Engineer: The target is 7,8-dihydroneopterin aldolase, with this sequence: MDAIIIEGLKVETVIGCFNWERQIIQPLMLDLTIHNDLSRAAESDKLEDTLNYAQICELSAQAIQQAKPELIEHAANLVLQCLFETFPSIEKITITIRKPAIIAEANAVGIRLERTRNNFCARPSE

The starting minibinder is: SSERFKAAVKQLIQLFQALSDKMSARDYAEIMRAFNRLDKNPSRSTFRRVYRKIRRVIRKIYR

Predicted structure:
């Protein structure tokens, strides 16, 4: 499956559960793999035949920054929601979010979510 | 007094924010952990621990 790849997108935001964290801006590092048919753009060489990569980055950052989430899992879910709603042609998204580590032996702690459009629209009965 | 302590903590948070892009990842993580301890157990001891770590970073930057 064709994909747009965005690596190392830095999103500066309020993130975390601790009261002191709510008072600072912390960097999140996002990796996105966005599955979308790219064959038309590959053949045409026309900008209108592909997704706007700058817009994807901007919307992803804005979704997190406006919400100021406590959990990076929720931050990831907000990005997924925004991108699926904005770009109907996207079939699947894999997102990895890394936050600076608070564990001495690690540089970062992060999560990875993978959702198809169908799976994301379905509410888990958990 | 409680208000003075909270104001001092807020100033320490602001100082950390201003220096965060100038410190190593290790120093950043150590100070974050010290802030977490201060947040859970506010005291002169936990405050001083944050303060001393930030002061060490300042000395590294402006040696």
């Amino acid at each position: 499956m064709d994909a747009i790849i965005i690596e190392g997108l830095k999103v500066e935001t309020v993130i975390g559960c601790f009261n002191w964290e709510r008072q600072i801006i912390q960097p999140l590092m996002l990796d996105l793999t966005i599955h979308n048919d790219l064959s038309r753009a590959a053949e045409s060489d026309k900008l209108e035949d592909t997704l706007n990569y700058a817009q994807i980055c901007e919307l992803s950052a804005q979704a997190i920054q406006q919400a100021k989430p406590e959990l990076i899992e929720h931050a990831a879910n907000l990005v997924l929601q925004c991108l699926f709603e904005t770009f109907p042609s996207i079939e699947k998204i894999t997102i990895t979010i890394r936050k600076p580590a608070i564990i001495a032996e690690a540089n970062a702690v992060g999560i990875r979510l993978e959702r198809t459009r169908n799976n994301f629209c379905a509410r888990p009965s958990e | 007094s409680s208000e003075r302590f909270k104001a001092a903590v807020k100033q320490l948070i602001q100082l950390f924010q201003a220096l965060s892009d100038k410190m190593s990842a290790r120093d950043y993580a150590e100070i974050m952990r010290a802030f977490n301890r201060l947040d859970k157990n506010p005291s002169r001891s936990t405050f001083r621990r944050v303060y001393r770590k930030i002061r060490r970073v300042i000395r590294k930057i402006y040696r």

Analyst: All structures and binding effects here are computed predictions, not laboratory measurements.

Engineer: What do Met32Leu, Phe35Trp and Asn36Gln do together in the binder's second helix?

Analyst: They give a poorer predicted binder, with no reliable placement on the target. All three original residues touch the target's Trp20, with Met32 also reaching Ile102 and Asn36 reaching Phe18. No single substitution can be blamed.

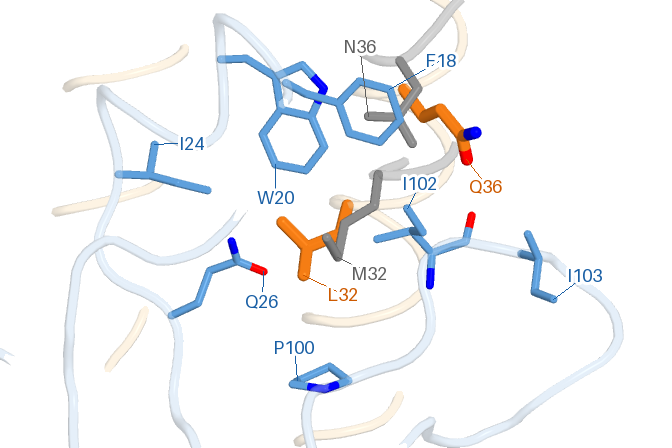
Met32Leu and Asn36Gln near Phe18, Trp20 and Ile102, with old side chains gray, new ones orange and target residues blue. Only one of the repeated predictions is pictured each time, with dashes for its possible hydrogen bonds; some don't hold up in repeat predictions, and the text doesn't count them.

Engineer: And Asn36Met alone?

Analyst: The modelled interaction gets weaker, and the binder's position becomes uncertain. Asn36 lies against the target's Phe18 and hydrogen-bonds to Trp20, a polar role that methionine probably cannot fill.

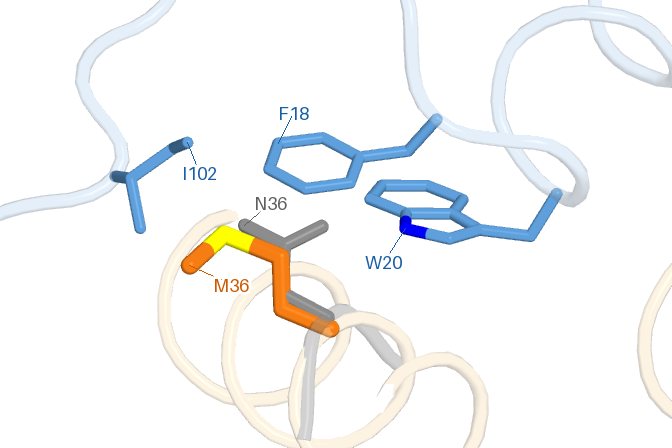
Asn36Met with the target's Phe18, Trp20 and Ile102.

Engineer: What about Arg33Tyr, in the same helix?

Analyst: Predicted binding is about unchanged. Arg33 hydrogen-bonds to the target's Ile102 backbone and contacts Ile102 and Ala104, whereas tyrosine only grazes Ile102. Those contacts seem dispensable, and the starting design remains the current lead.

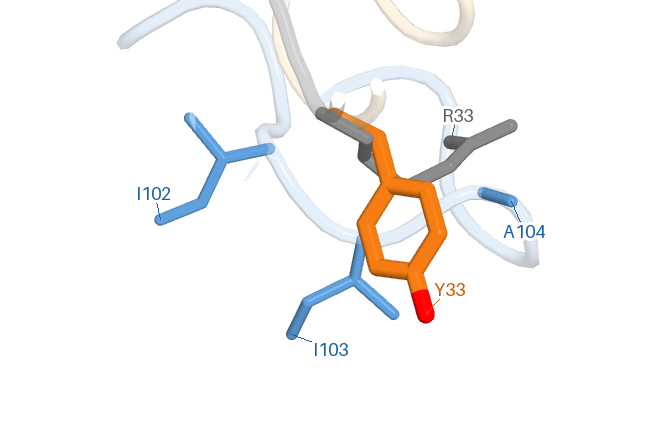
Arg33Tyr beside the target's Ile102, Ile103 and Ala104.

Engineer: How does Phe35Met fare?

Analyst: The modelled interaction stays much the same, so it isn't adopted. Methionine rests on the target's Trp20 as phenylalanine does, suggesting a flexible hydrophobic chain can stand in for the ring. Binder residues Tyr28 and Arg33 lose contacts without evident net cost.

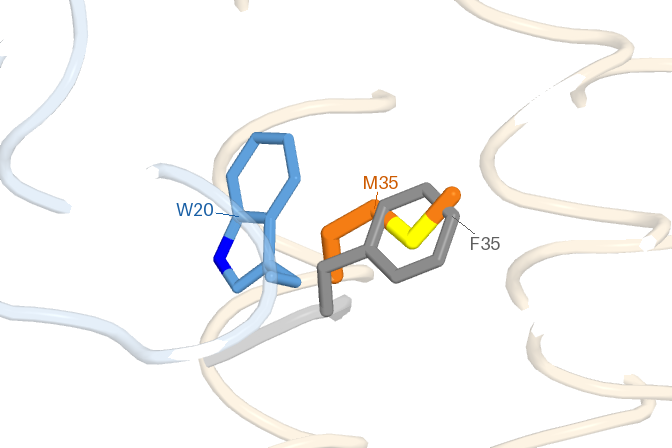
Phe35Met with the target's Trp20.

Engineer: And Phe35Ile?

Analyst: That is expected to be a weaker binder, and it finds no dependable pose. Isoleucine is also hydrophobic, but its shorter, branched shape may fit the target's Trp20 less well than phenylalanine or methionine.

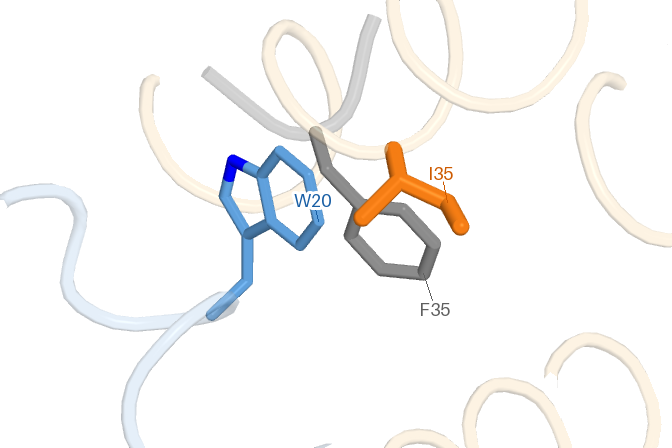
Phe35Ile with the target's Trp20.

Engineer: What happens with Phe16Asn, in the first helix?

Analyst: The design is a poorer predicted binder, without a settled position. Phe16 also presses against the target's Trp20, and a small polar amide probably cannot replace that hydrophobic surface.

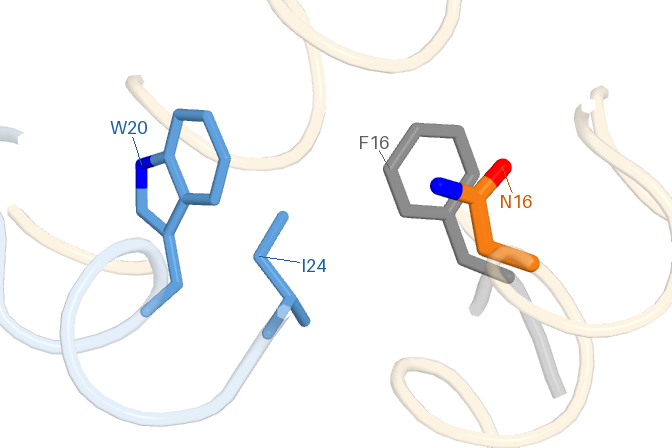
Phe16Asn near the target's Trp20 and Ile24.

Engineer: How about Phe35Tyr, Asn36Ser and Asp39Ser together?

Analyst: The modelled interaction gets weaker, with no trustworthy pose. All three positions originally contact the target's Trp20, and Asp39 also hydrogen-bonds to the Asn19 backbone. The serines may be too short, but the individual effects can't be separated.

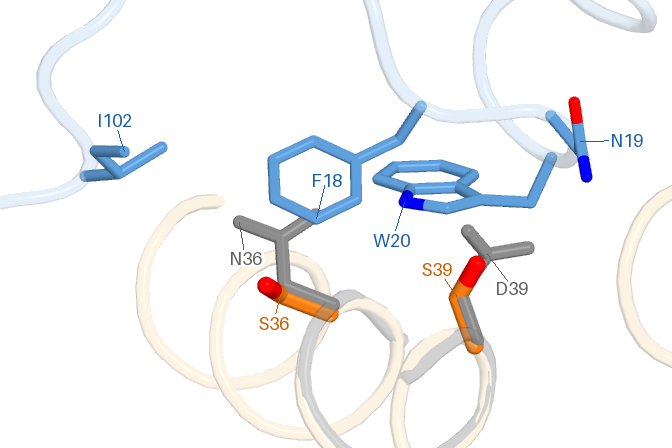
Asn36Ser and Asp39Ser overlaid on the earlier pose, with the target's Phe18, Asn19 and Trp20.

Engineer: What does Phe35Gln do?

Analyst: It makes a poorer predicted binder that lacks a clear docking position. Glutamine is about as long as the tolerated methionine, so its polarity is the likely problem beside the target's Trp20.

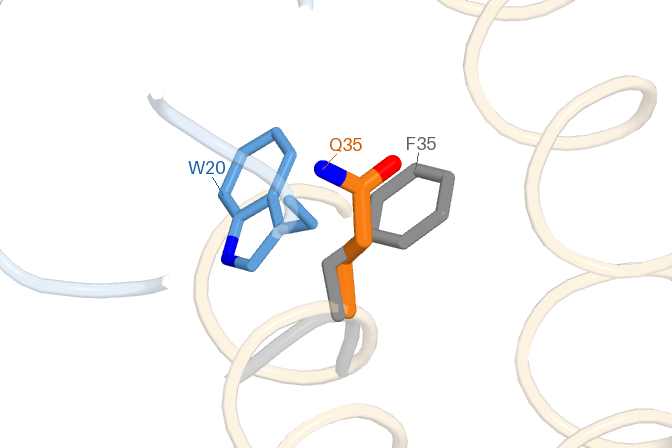
Phe35Gln overlaid on the earlier pose, with the target's Trp20.

Engineer: And Asp39Glu, further along the second helix?

Analyst: The modelled interaction gets much stronger, making this the current lead. Glutamate keeps aspartate's contacts with the target's Phe18, Asn19 and Trp20, including the Asn19 backbone hydrogen bond, and adds one to the Trp20 backbone. The extra methylene plausibly lets the carboxylate reach both backbone NH groups at the start of that target helix.

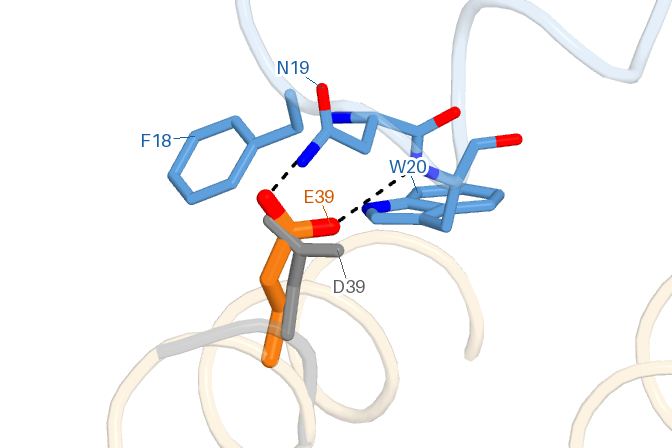
Asp39Glu with the target's Phe18, Asn19 and Trp20.

Engineer: What does Met32Tyr do on top of that?

Analyst: It gives a better predicted binder and becomes the current lead. Met32 touches only the target's Trp20 in the Glu39 design. Tyrosine contacts Trp20, Glu21, Gln26 and Ile102, and hydrogen-bonds to Glu21, Gln26 and Lys99. A ring tipped with a hydroxyl seems to suit this partly polar site, although the binder's Gln17 and Arg33 give up contacts.

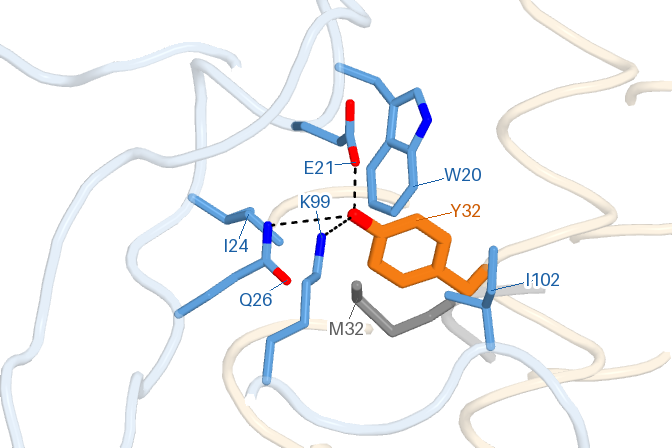
Met32Tyr among the target's Trp20, Glu21, Gln26, Lys99 and Ile102.

Engineer: And Tyr32Val?

Analyst: That is expected to be a much weaker binder. Valine keeps only the contact with the target's Trp20 and makes none of tyrosine's hydrogen bonds, which suggests that reach and a polar tip matter here.

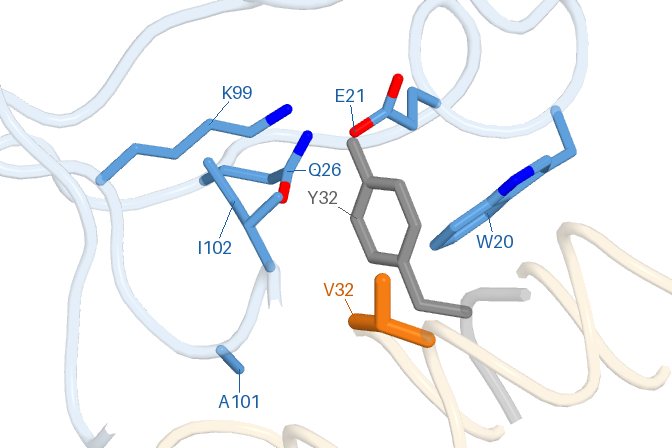
Tyr32Val with the target's Trp20, Glu21, Gln26 and Lys99.

Engineer: What about Ala29Leu, one helical turn earlier?

Analyst: The modelled interaction gets weaker. Alanine nestles against the target's Ile102 and Ile103, while leucine merely brushes Ala101 and Ile102. The binder's Tyr28 also loses Gln26 and Pro100, so the added bulk may hold the helix away from this loop.

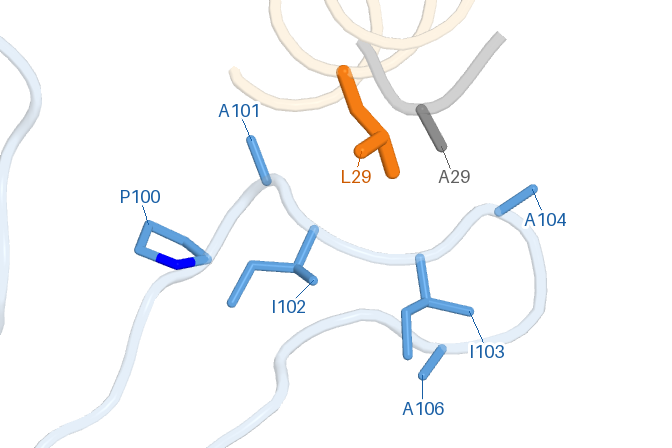
Ala29Leu beside the target's Ala101, Ile102 and Ile103.

Engineer: How does its neighbour fare with Tyr28Arg?

Analyst: This is a better predicted binder, and is now the current lead. Tyr28 hydrogen-bonds to the target's Gln26 and leans on Pro100, whereas arginine lies against Ala101. The binder's Ala29 gains a backbone-to-backbone hydrogen bond with Ala101, and Tyr32 packs against Lys99. The benefit may come from closer seating against the loop.

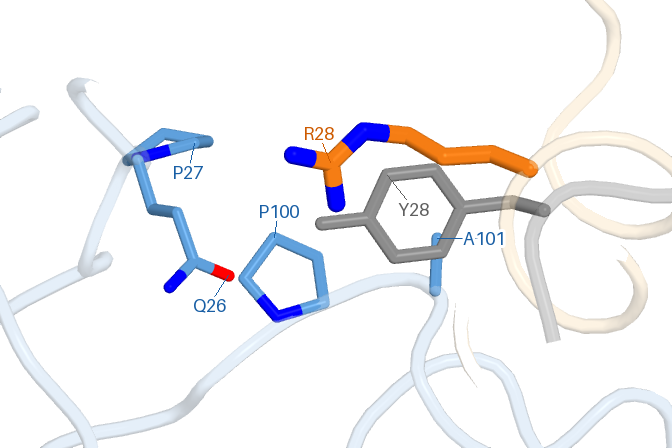
Tyr28Arg near the target's Gln26, Pro100 and Ala101.

Engineer: And Gln17Asn, in the first helix?

Analyst: The modelled interaction gets far weaker. Like glutamine, asparagine touches the target's Ile24 and hydrogen-bonds to the Ile25 backbone, and it adds a bond to the Gln23 backbone. But the binder shifts, and its Ile13 and Phe16 lose Trp20. The shorter side chain may satisfy its hydrogen bonds at the expense of that packing.

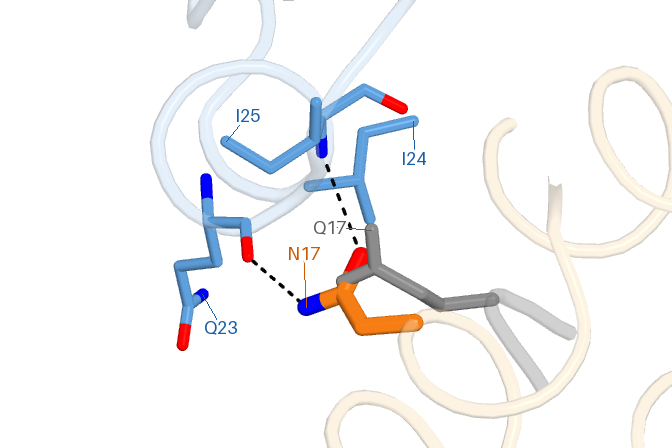
Gln17Asn with the target's Gln23, Ile24 and Ile25.

Engineer: What does Asn36Phe do?

Analyst: It yields a much poorer predicted binder, with no convincing pose. Phenylalanine cannot make asparagine's hydrogen bond to the target's Trp20, and its ring may crowd Phe18.

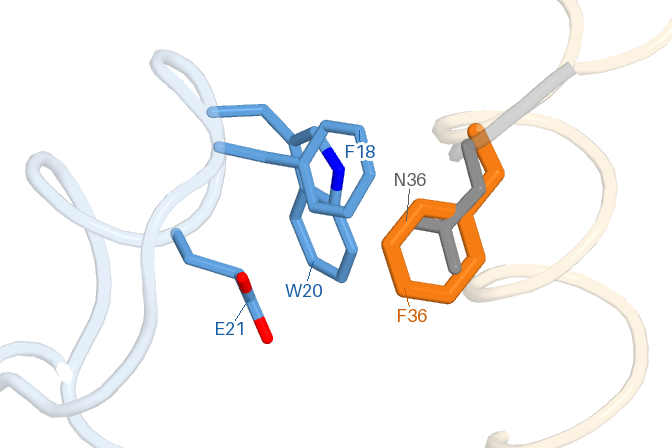
Asn36Phe near the target's Phe18, Trp20 and Glu21.

Engineer: What about Phe16Ser, Glu39Phe and Lys40Arg together?

Analyst: The design is expected to be a far weaker binder, and its placement is unresolved. It removes the ring that meets the target's Trp20 and Ile24, drops the carboxylate that bonds to the backbone, and alters the residue resting on Phe18. Their separate costs are unknown.

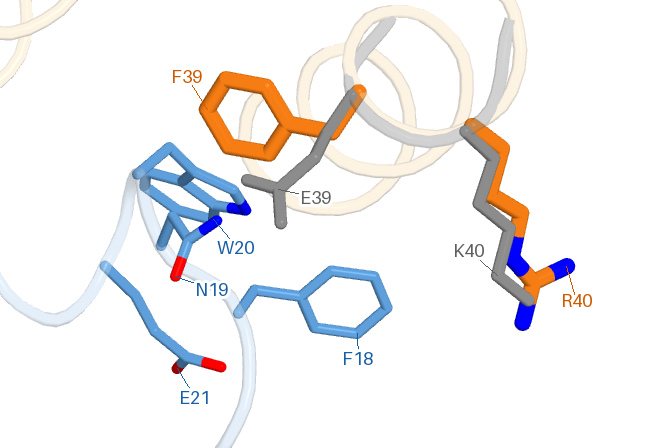
Glu39Phe and Lys40Arg overlaid on the earlier pose, with the target's Phe18, Asn19 and Trp20.

Engineer: And Asn36Ile?

Analyst: The modelled interaction gets much weaker. Isoleucine contacts the target's Phe18, Trp20 and Ile102, but the Trp20 hydrogen bond disappears. The binder's Arg33 regains Ile102, while Arg28 and Ala29 lose Ala101. As with methionine and phenylalanine, hydrophobic bulk seems a poor substitute for the amide.

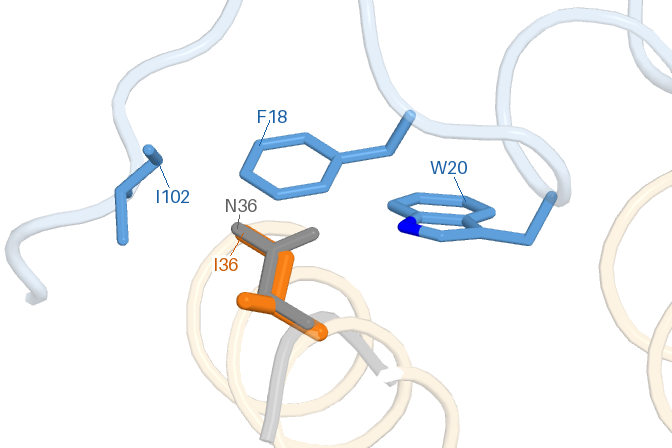
Asn36Ile with the target's Phe18, Trp20 and Ile102.

Engineer: What happens with Lys6Asp, Ala25Pro and Arg33Gln?

Analyst: Together they make a better predicted binder, which becomes the current lead. Position 6, in the first helix, has no lasting target contact either way, and position 25, in the second, only skims the target's Ala101. Gln33 hydrogen-bonds to the Ile102 backbone, where Arg33 has no stable contact in the preceding lead, and the binder's Arg28 gains a bond to the Ala101 backbone. These bonds may help, but no substitution can be credited alone.

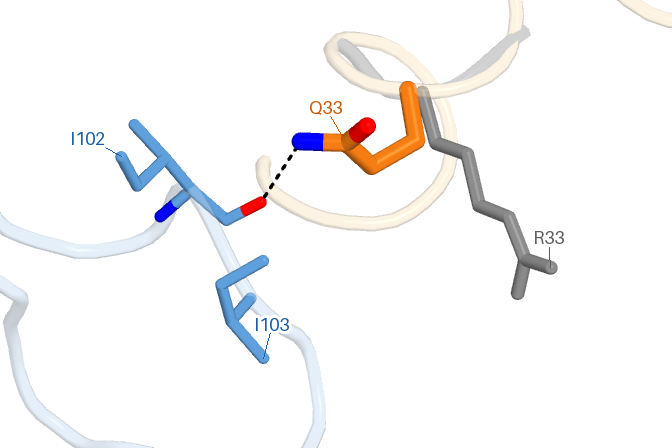
Arg33Gln beside the target's Ile102 and Ile103.

Engineer: Which design comes out best overall?

Analyst: That one, carrying Lys6Asp, Ala25Pro, Tyr28Arg, Met32Tyr, Arg33Gln and Asp39Glu. It is a far better predicted binder than the start, with a confidently modelled interface: SSERFDAAVKQLIQLFQALSDKMSPRDRAEIYQAFNRLEKNPSRSTFRRVYRKIRRVIRKIYR

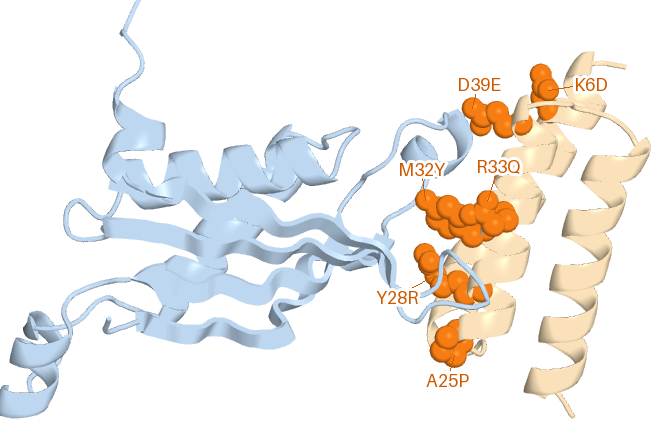
The final complex, with the target pale blue, the binder pale orange and side chains that differ from the start as orange spheres.

Engineer: So what does this target want from a binder?

Analyst: The predictions favor surrounding the target's Trp20 with hydrophobic side chains, namely the binder's Ile13, Phe16 and Phe35, with methionine tolerated at 35. Around these they favor well-placed polar groups: Asn36 bonding to Trp20, Glu39 reaching the Asn19 and Trp20 backbone, and Tyr32 extending to Glu21 and Lys99. Gln17 rests against Ile24. Along the target's loop from Ala101 to Ala104, they favor a small Ala29 flanked by Arg28 and Gln33, all making hydrogen bonds to the backbone, though position 33 appears more forgiving.

They disfavor hydrophobic replacements at binder position 36, asparagine at 16 or 17, isoleucine or glutamine at 35, valine at 32 and leucine at 29. Above all, they favor keeping the packing around Trp20 intact, since a new hydrogen bond elsewhere may not repay its loss.